# Design review of a minibinder for a Listeria DUF1433 protein

The target is a DUF1433 domain-containing protein from Listeria.

Target sequence: MKHLENRALFNEQKEKVTLYLKHNIPDFKTVTFTNEEFNPIGISIDGYINTDKNLSFTAGKDVKIFSCSDELDKMFKEPRKGYDEILSGLKSYED

Starting binder sequence: SKEEREKYLKLLKKFLAQMAKDEGMKELRKEIKNAKTSEEFVKVVLKHFHEMPEEYQEIAKKVI

Folding the sequences together gives this model.
Amino acid sequence: MKHLENRALFNEQKEKVTLYLKHNIPDFKTVTFTNEEFNPIGISIDGYINTDKNLSFTAGKDVKIFSCSDELDKMFKEPRKGYDEILSGLKSYED
Amino acid sequence: SKEEREKYLKLLKKFLAQMAKDEGMKELRKEIKNAKTSEEFVKVVLKHFHEMPEEYQEIAKKVI
């Protein structure tokens, strides 16, 4: 049970990371996740985009904390929208 | 363990560097970049602790 619950939890978080990347990166094509773990900070999820390992990132739970390589950082549109802001905007339009 | 703490301090450093950049916290960003050891980094975190968003304060407490 724990392994199935953890897998589901990480998959949910990966979906949130994907939405965040897709919204903020005009040239976004694909994401590849390389690591996932529980740690004292909470959850961390590592990956890269567009099959390019230089376009790497690490995200925390619900994408409330996020870090990426300098190369990936240059691909973000400005201003960068947080995950909660993206989700709030989507709900507003769906009404 | 000390190795695990070093790992999590590096992770915290990555998150705080990004946050400082995103929030335009120029002094914090510069001091994070210039911290060459974990001890130096912890001092930087403690110095700027109350300037950080509450979310970052919470994760910093768990690691430093």

Every structure described here, and every gain, loss or tie in binding, is computed rather than measured.

## Helix 1 and the patch around target D73

Step 1 is Q18M, and the predicted verdict on binding is strongly unfavorable. Binder Q18, in helix 1, lies against target F66 and S67 and hydrogen bonds to target D73 and the C68 backbone. Methionine has similar reach but no amide to make those bonds, which may be why the variant finds no reliable placement. The starting design remains the template, the best design so far and the base for the next swap.

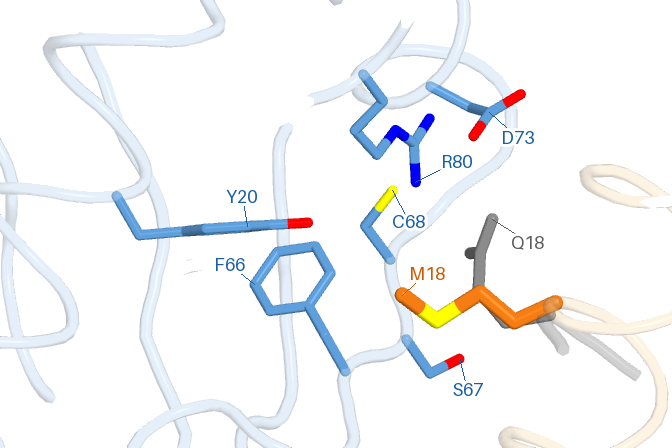
Q18M overlaid on the template's pose near target F66, S67, C68 and D73, with the old side chain gray, the new one orange and target residues blue. Only one of the repeated predictions is pictured each time, with dashes for its possible hydrogen bonds; the description keeps to bonds found in a majority of the models.

Upon K21I and Y56F in step 2, the complex is predicted to form far less readily. Binder K21 makes a salt bridge with target D73, while binder Y56, in helix 4, rests on target I65. The swaps remove a charge and a hydroxyl, and no dependable binding mode remains. The missing charge is a plausible cause, but neither swap is tested separately.

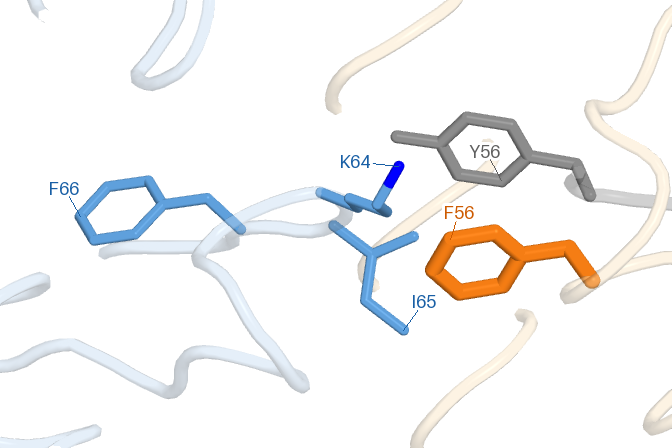
Y56F overlaid on the template's pose, beside target K64, I65 and F66.

Step 3 tests D22N, and predicted affinity goes up. Binder D22 forms a salt bridge with target R80 but also sits near the negative charge of target D73. Neutral asparagine keeps roughly the same shape and only grazes R80. Relief from the repulsion appears to be worth more than the salt bridge, and D22N enters the template.

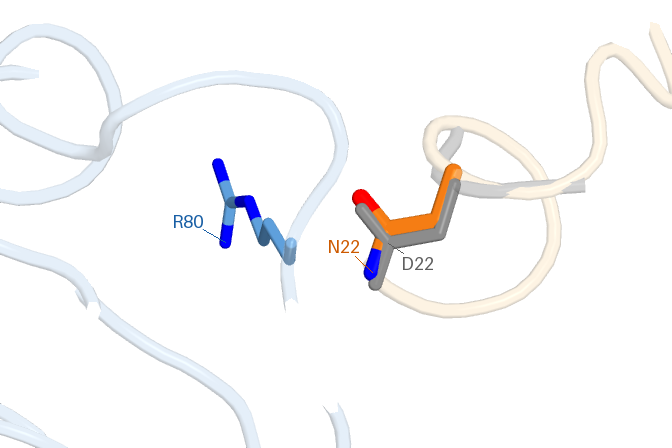
D22N beside target R80.

## The nonpolar surface around target P40, I41 and I65

Predicted binding with F15L and E55K, in step 4, worsens sharply. Binder F15 spreads its ring across target I41, T58, A59, I65, F66 and S67, whereas binder E55 just brushes target K64 and I65. The variant cannot be placed with any certainty. Leucine may underfill the ring's site, and the new lysine may repel K64, but the effects cannot be separated.

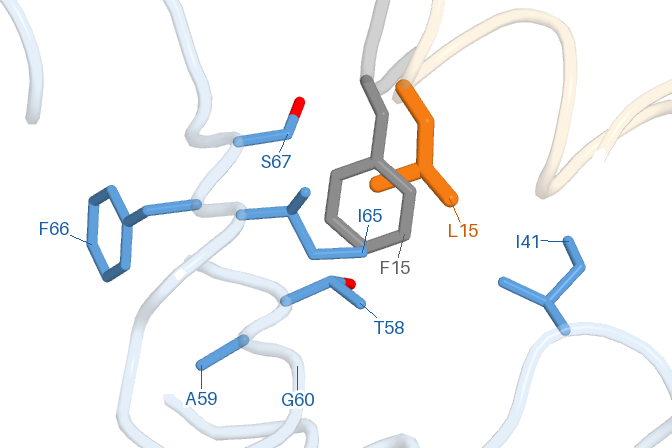
F15L among target I41, T58, A59, G60, I65, F66 and S67.

Under Y8D and I59M in step 5, the interface is expected to become weaker. Binder Y8 covers target N39 and P40, while aspartate reaches only P40. Binder M59 keeps the isoleucine's contacts with target I41 and I65, and binder K21 gains a salt bridge with target D70. Trading a broad ring for a short acid probably costs packing, although methionine may share the blame.

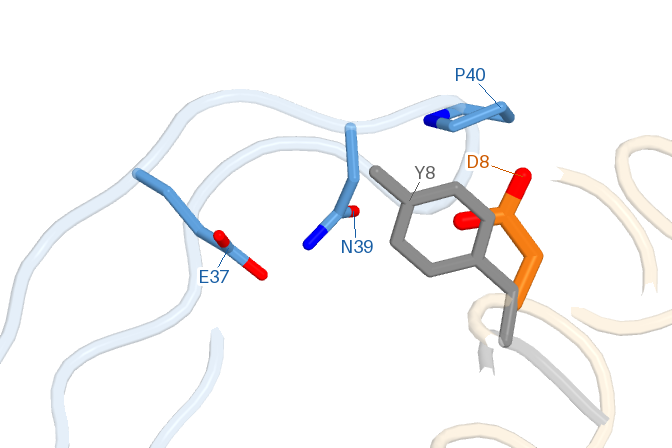
Y8D near target E37, N39 and P40.

In step 6, Y8V and K14Y make modelled binding much weaker. In the template, binder K14 hydrogen bonds to target T58 and has a backbone hydrogen bond with target S67, while binder Y8 lies on target N39 and P40. With no trustworthy placement for the variant, the cause is uncertain. Valine may be too short at position 8, or a rigid ring may fit poorly where lysine lay.

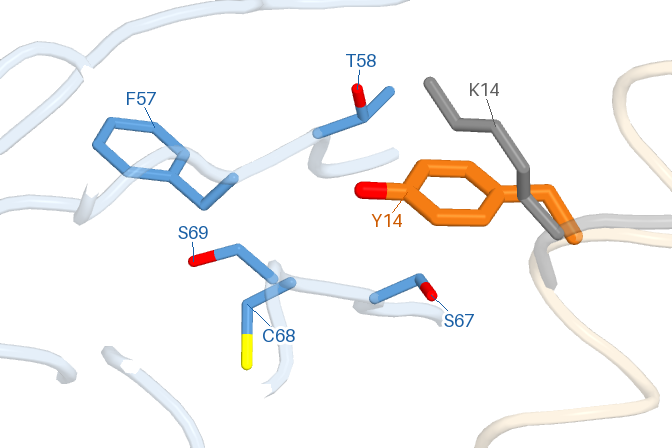
K14Y near target F57, T58, S67, C68 and S69.

Looking at N22D and I59L in step 7, the computed verdict is unfavorable. Aspartate at binder position 22 restores both the salt bridge with target R80 and the close approach to target D73. Binder L59 still meets target I41 and I65, and binder Q18 picks up contact with target F66. The result agrees with the repulsion inferred in step 3, though leucine's different shape could also matter.

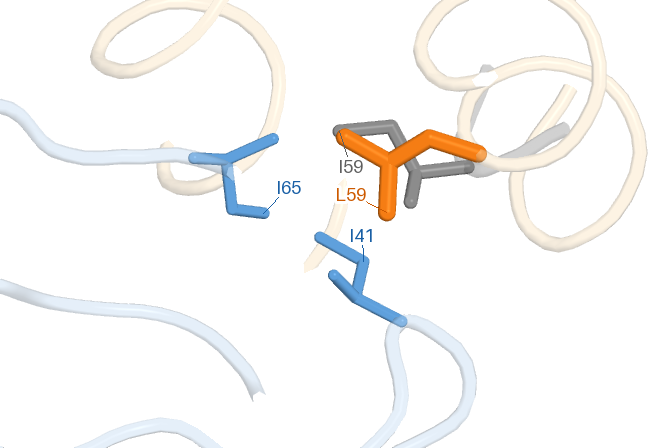
I59L beside target I41 and I65.

Upon Y8I alone in step 8, the complex is expected to form much less readily. The binder loses the ring that rests on target N39 and P40, and no convincing bound arrangement emerges. In this template, a smaller branched side chain apparently cannot stand in for tyrosine.

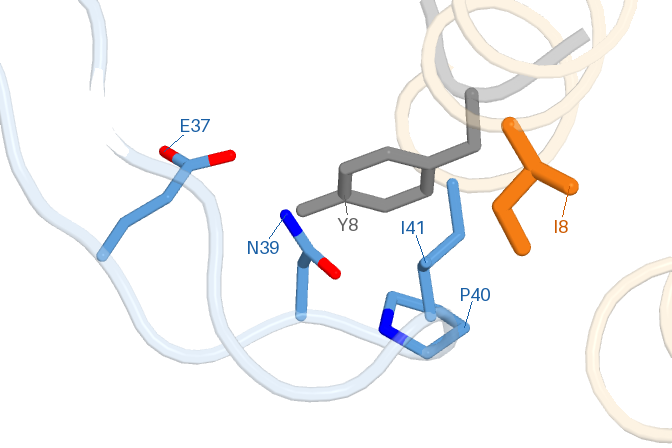
Y8I overlaid on the template's pose, near target E37, N39, P40 and I41.

Step 9 pairs Y8I with F15Y, and predicted affinity rises. Binder I8 keeps the contacts with target N39 and P40 and extends to I41. Binder Y15 retains the phenylalanine's packing, except against target A59, and adds a hydrogen bond to the backbone of target G60.

Only F15Y separates this variant from the previous one, so it accounts for the recovery, plausibly because its hydroxyl anchors the ring. Whether isoleucine beats tyrosine at position 8 once Y15 is present remains untested. Both swaps join the template.

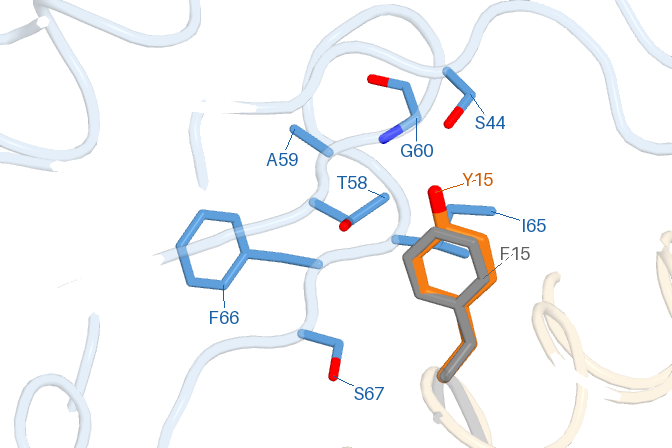
F15Y among target S44, T58, A59, G60, I65, F66 and S67.

## The central contacts and the helix behind them

Computed binding with L46K, in step 10, worsens greatly. Binder position 46, in helix 3, has no lasting contact with the target as either residue, yet the interface shifts. Binder I8 lets go of target N39, binder V63 leaves target I41, and binder K14 trades its backbone hydrogen bond with target S67 for simple packing. Binder E4 and K7 settle against target P40. Replacing a nonpolar side chain with a charged one may disturb how the helices support the binding face.

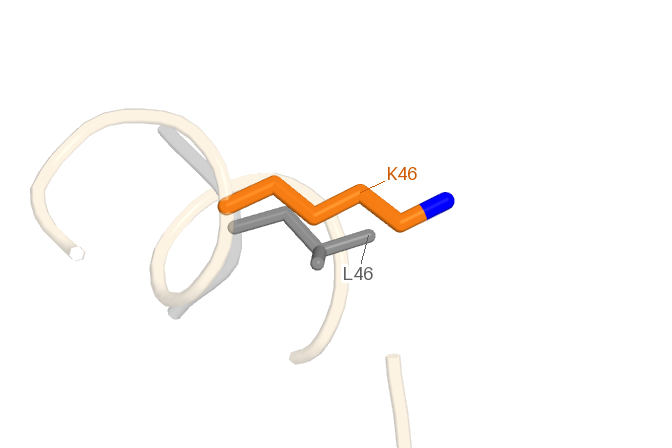
L46K, with no target residue near enough to be drawn.

Under Y15L and I59L in step 11, the interface is predicted to become far weaker. Leucine at binder position 15 offers neither the broad ring nor the hydroxyl that bonds to target G60. The other swap reshapes the binder's contact with target I41 and I65, and the variant has no well-defined docking position. Both variants with L15 fare badly, which suggests a need for an aromatic residue, although each carries a second swap.

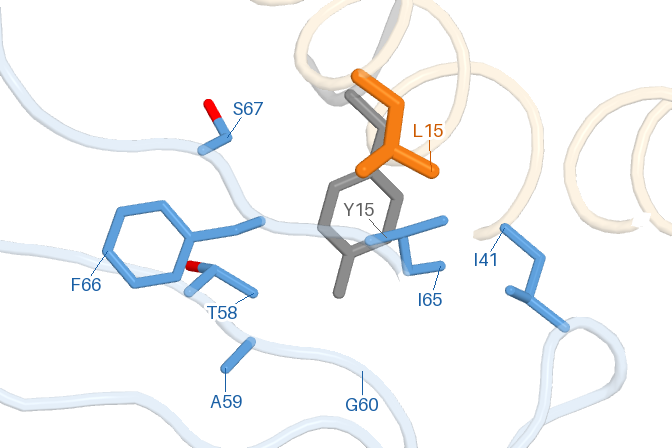
Y15L overlaid on the template's pose, among target I41, T58, G60, I65, F66 and S67.

In step 12, K14R makes predicted binding little different. Binder R14 preserves the backbone hydrogen bond with target S67 and adds a hydrogen bond to target T58. Arginine's long, polar side chain seems to fit, but the added bond brings no clear benefit, perhaps because it competes with water. The template keeps K14.

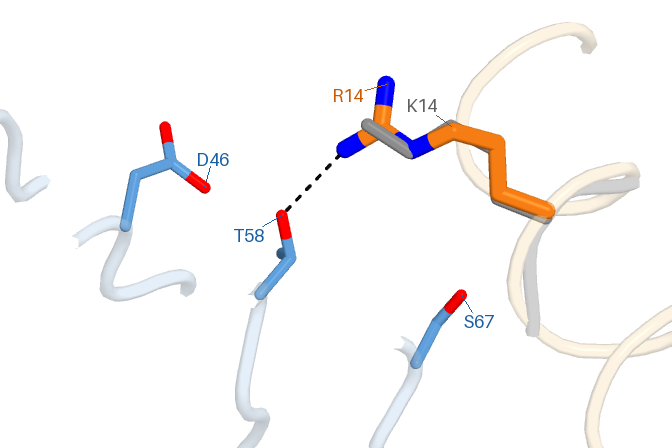
K14R near target D46, T58 and S67.

For I8D with K14R in step 13, the predicted verdict is unfavorable. Binder R14 again bonds to target T58 and S67, while binder D8 holds target P40 but loses the isoleucine's contacts with N39 and I41. Since K14R alone is neutral, the decline points to I8D. As in step 5, a short, charged side chain seems poorly suited to covering this largely nonpolar loop.

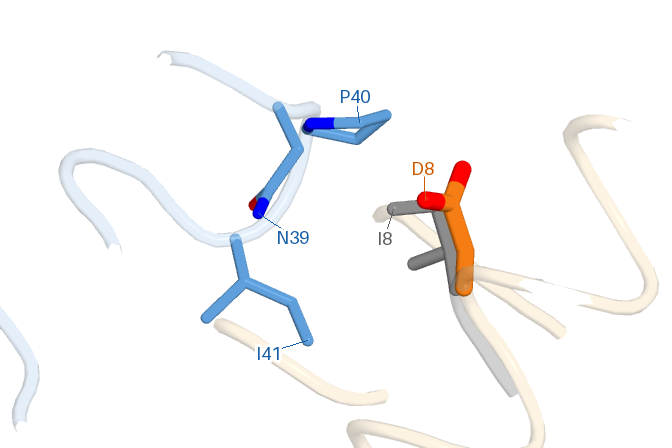
I8D beside target N39, P40 and I41.

Upon K14R and I59A in step 14, the complex is predicted to form more readily. Binder R14 makes the same bonds to target T58 and S67. Binder A59 only skims target I41 and I65, where isoleucine sat against them, and binder K62 gains contact with I41.

Comparison with step 12 credits I59A for the gain, at least alongside R14. A smaller side chain may let helix 4 settle more comfortably, which would fit the lack of improvement in variants with methionine or leucine here. Both swaps enter the template.

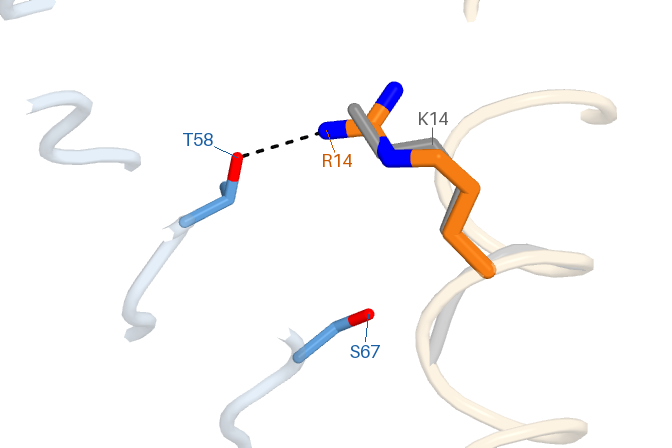
K14R beside target T58 and S67.

## The margins of the interface and the supporting scaffold

Step 15 tests E3K, and predicted affinity drops steeply. Binder E3, near the start of helix 1, has no persistent contact with the target, yet the variant lacks a credible placement. The contacts do not explain this. One possibility is that the charge reversal destabilizes the helix, since acidic residues generally suit a helix's first turn.

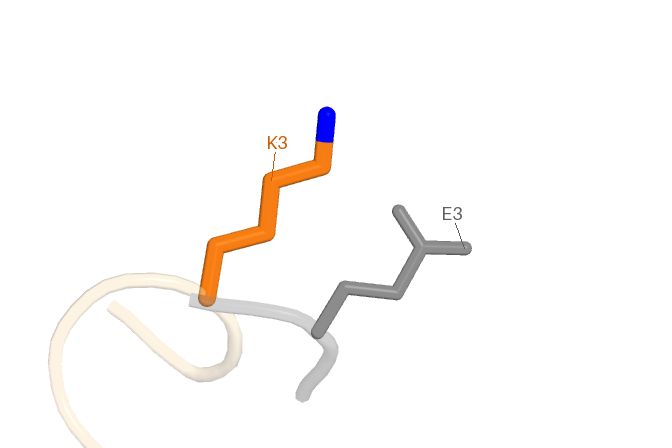
E3K overlaid on the template's pose, with no target residue close enough to show.

Modelled binding with S38A and H48Y, in step 16, worsens severely. Both binder positions lie in helix 3, and neither engages the target steadily in the template. The swaps remove a small hydroxyl and enlarge a ring, leaving no reliable binding mode. An effect on the binder's own fold is conceivable, but the contacts offer no explanation.

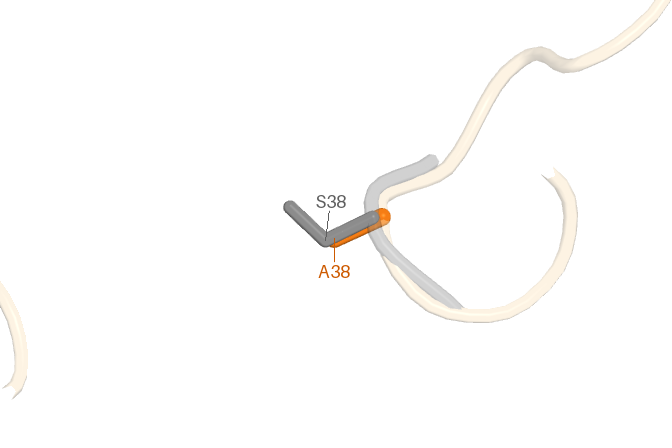
S38A overlaid on the template's pose, with no target residue in drawing range.

Under E54Q and K61E in step 17, the interface is expected to become much weaker. These binder positions in helix 4 make no sustained target contact before or after, but binder Y15 loses its hydrogen bond to the target G60 backbone. The altered charges may shift the binder enough to break that bond, though neither swap can be singled out.

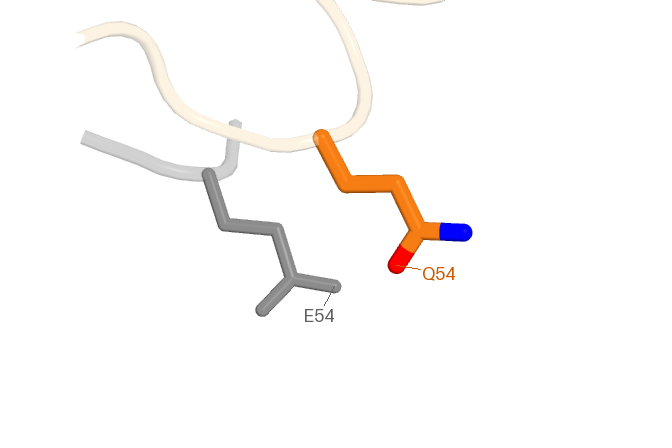
E54Q with the template overlaid on the variant's pose and no target residue near enough to show.

In step 18, V42I and L46K leave predicted binding about the same. Neither binder position, both in helix 3, holds a contact with the target before or after. L46K was very costly in step 10, so either the extra bulk of I42 compensates or the newer template tolerates lysine better. Neither swap is carried forward.

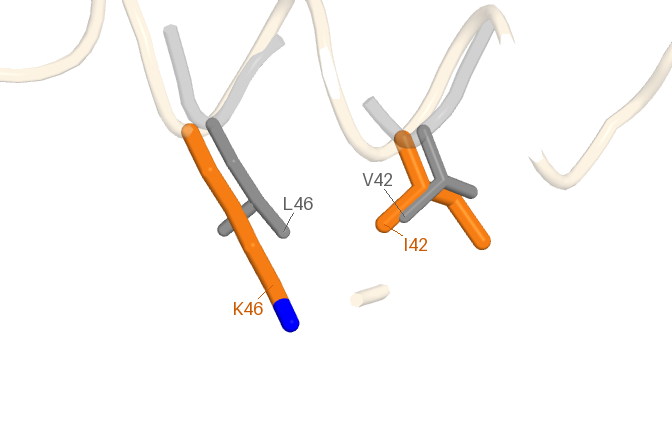
V42I and L46K, with no target residue close enough to be drawn.

## The interface as a whole

The best design overall is the template from step 14, which carries Y8I, K14R, F15Y, D22N and I59A. It is predicted to bind far better than the starting design, and its interface is modelled with confidence.

Final binder sequence: SKEEREKILKLLKRYLAQMAKNEGMKELRKEIKNAKTSEEFVKVVLKHFHEMPEEYQEAAKKVI

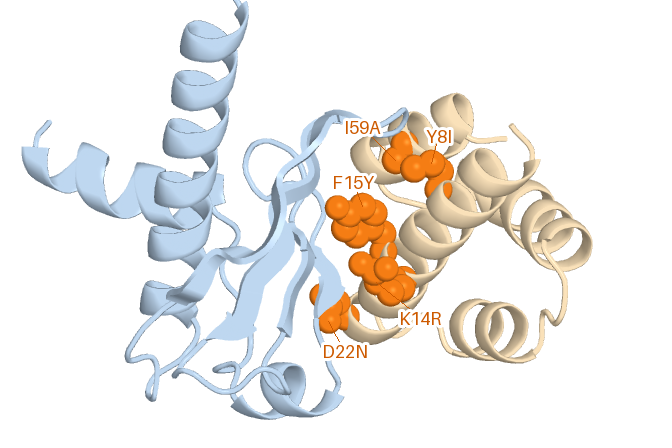
The whole final complex, with the target pale blue, the binder pale orange and the side chains that differ from the start shown as orange spheres.

The predictions favor an interface carried mainly by binder helix 1. Its center is an aromatic residue at position 15, preferably tyrosine, which lies across target I41, T58, I65, F66 and S67 and bonds to the G60 backbone. Binder I8, L11 and L12 add nonpolar cover around target I41, although isoleucine at position 8 is supported only alongside Y15. Binder K7 pairs with target E37, and either lysine or arginine serves at position 14.

Near target D73, the favored binder residues are polar or positive: Q18 to bond with D73 and the target C68 backbone, K21 for the salt bridge, and neutral N22. In binder helix 4, the predictions favor a small alanine at position 59, while Y56 meets target I65, E55 meets target K64, and K62 and V63 meet target I41.

The predictions argue against aspartate at binder positions 8 and 22, methionine at 18 and, less cleanly, leucine at 15. They also favor leaving the supporting residues alone unless a swap is checked in its full sequence context, since changes away from the target, especially in charge, often carry a large predicted cost.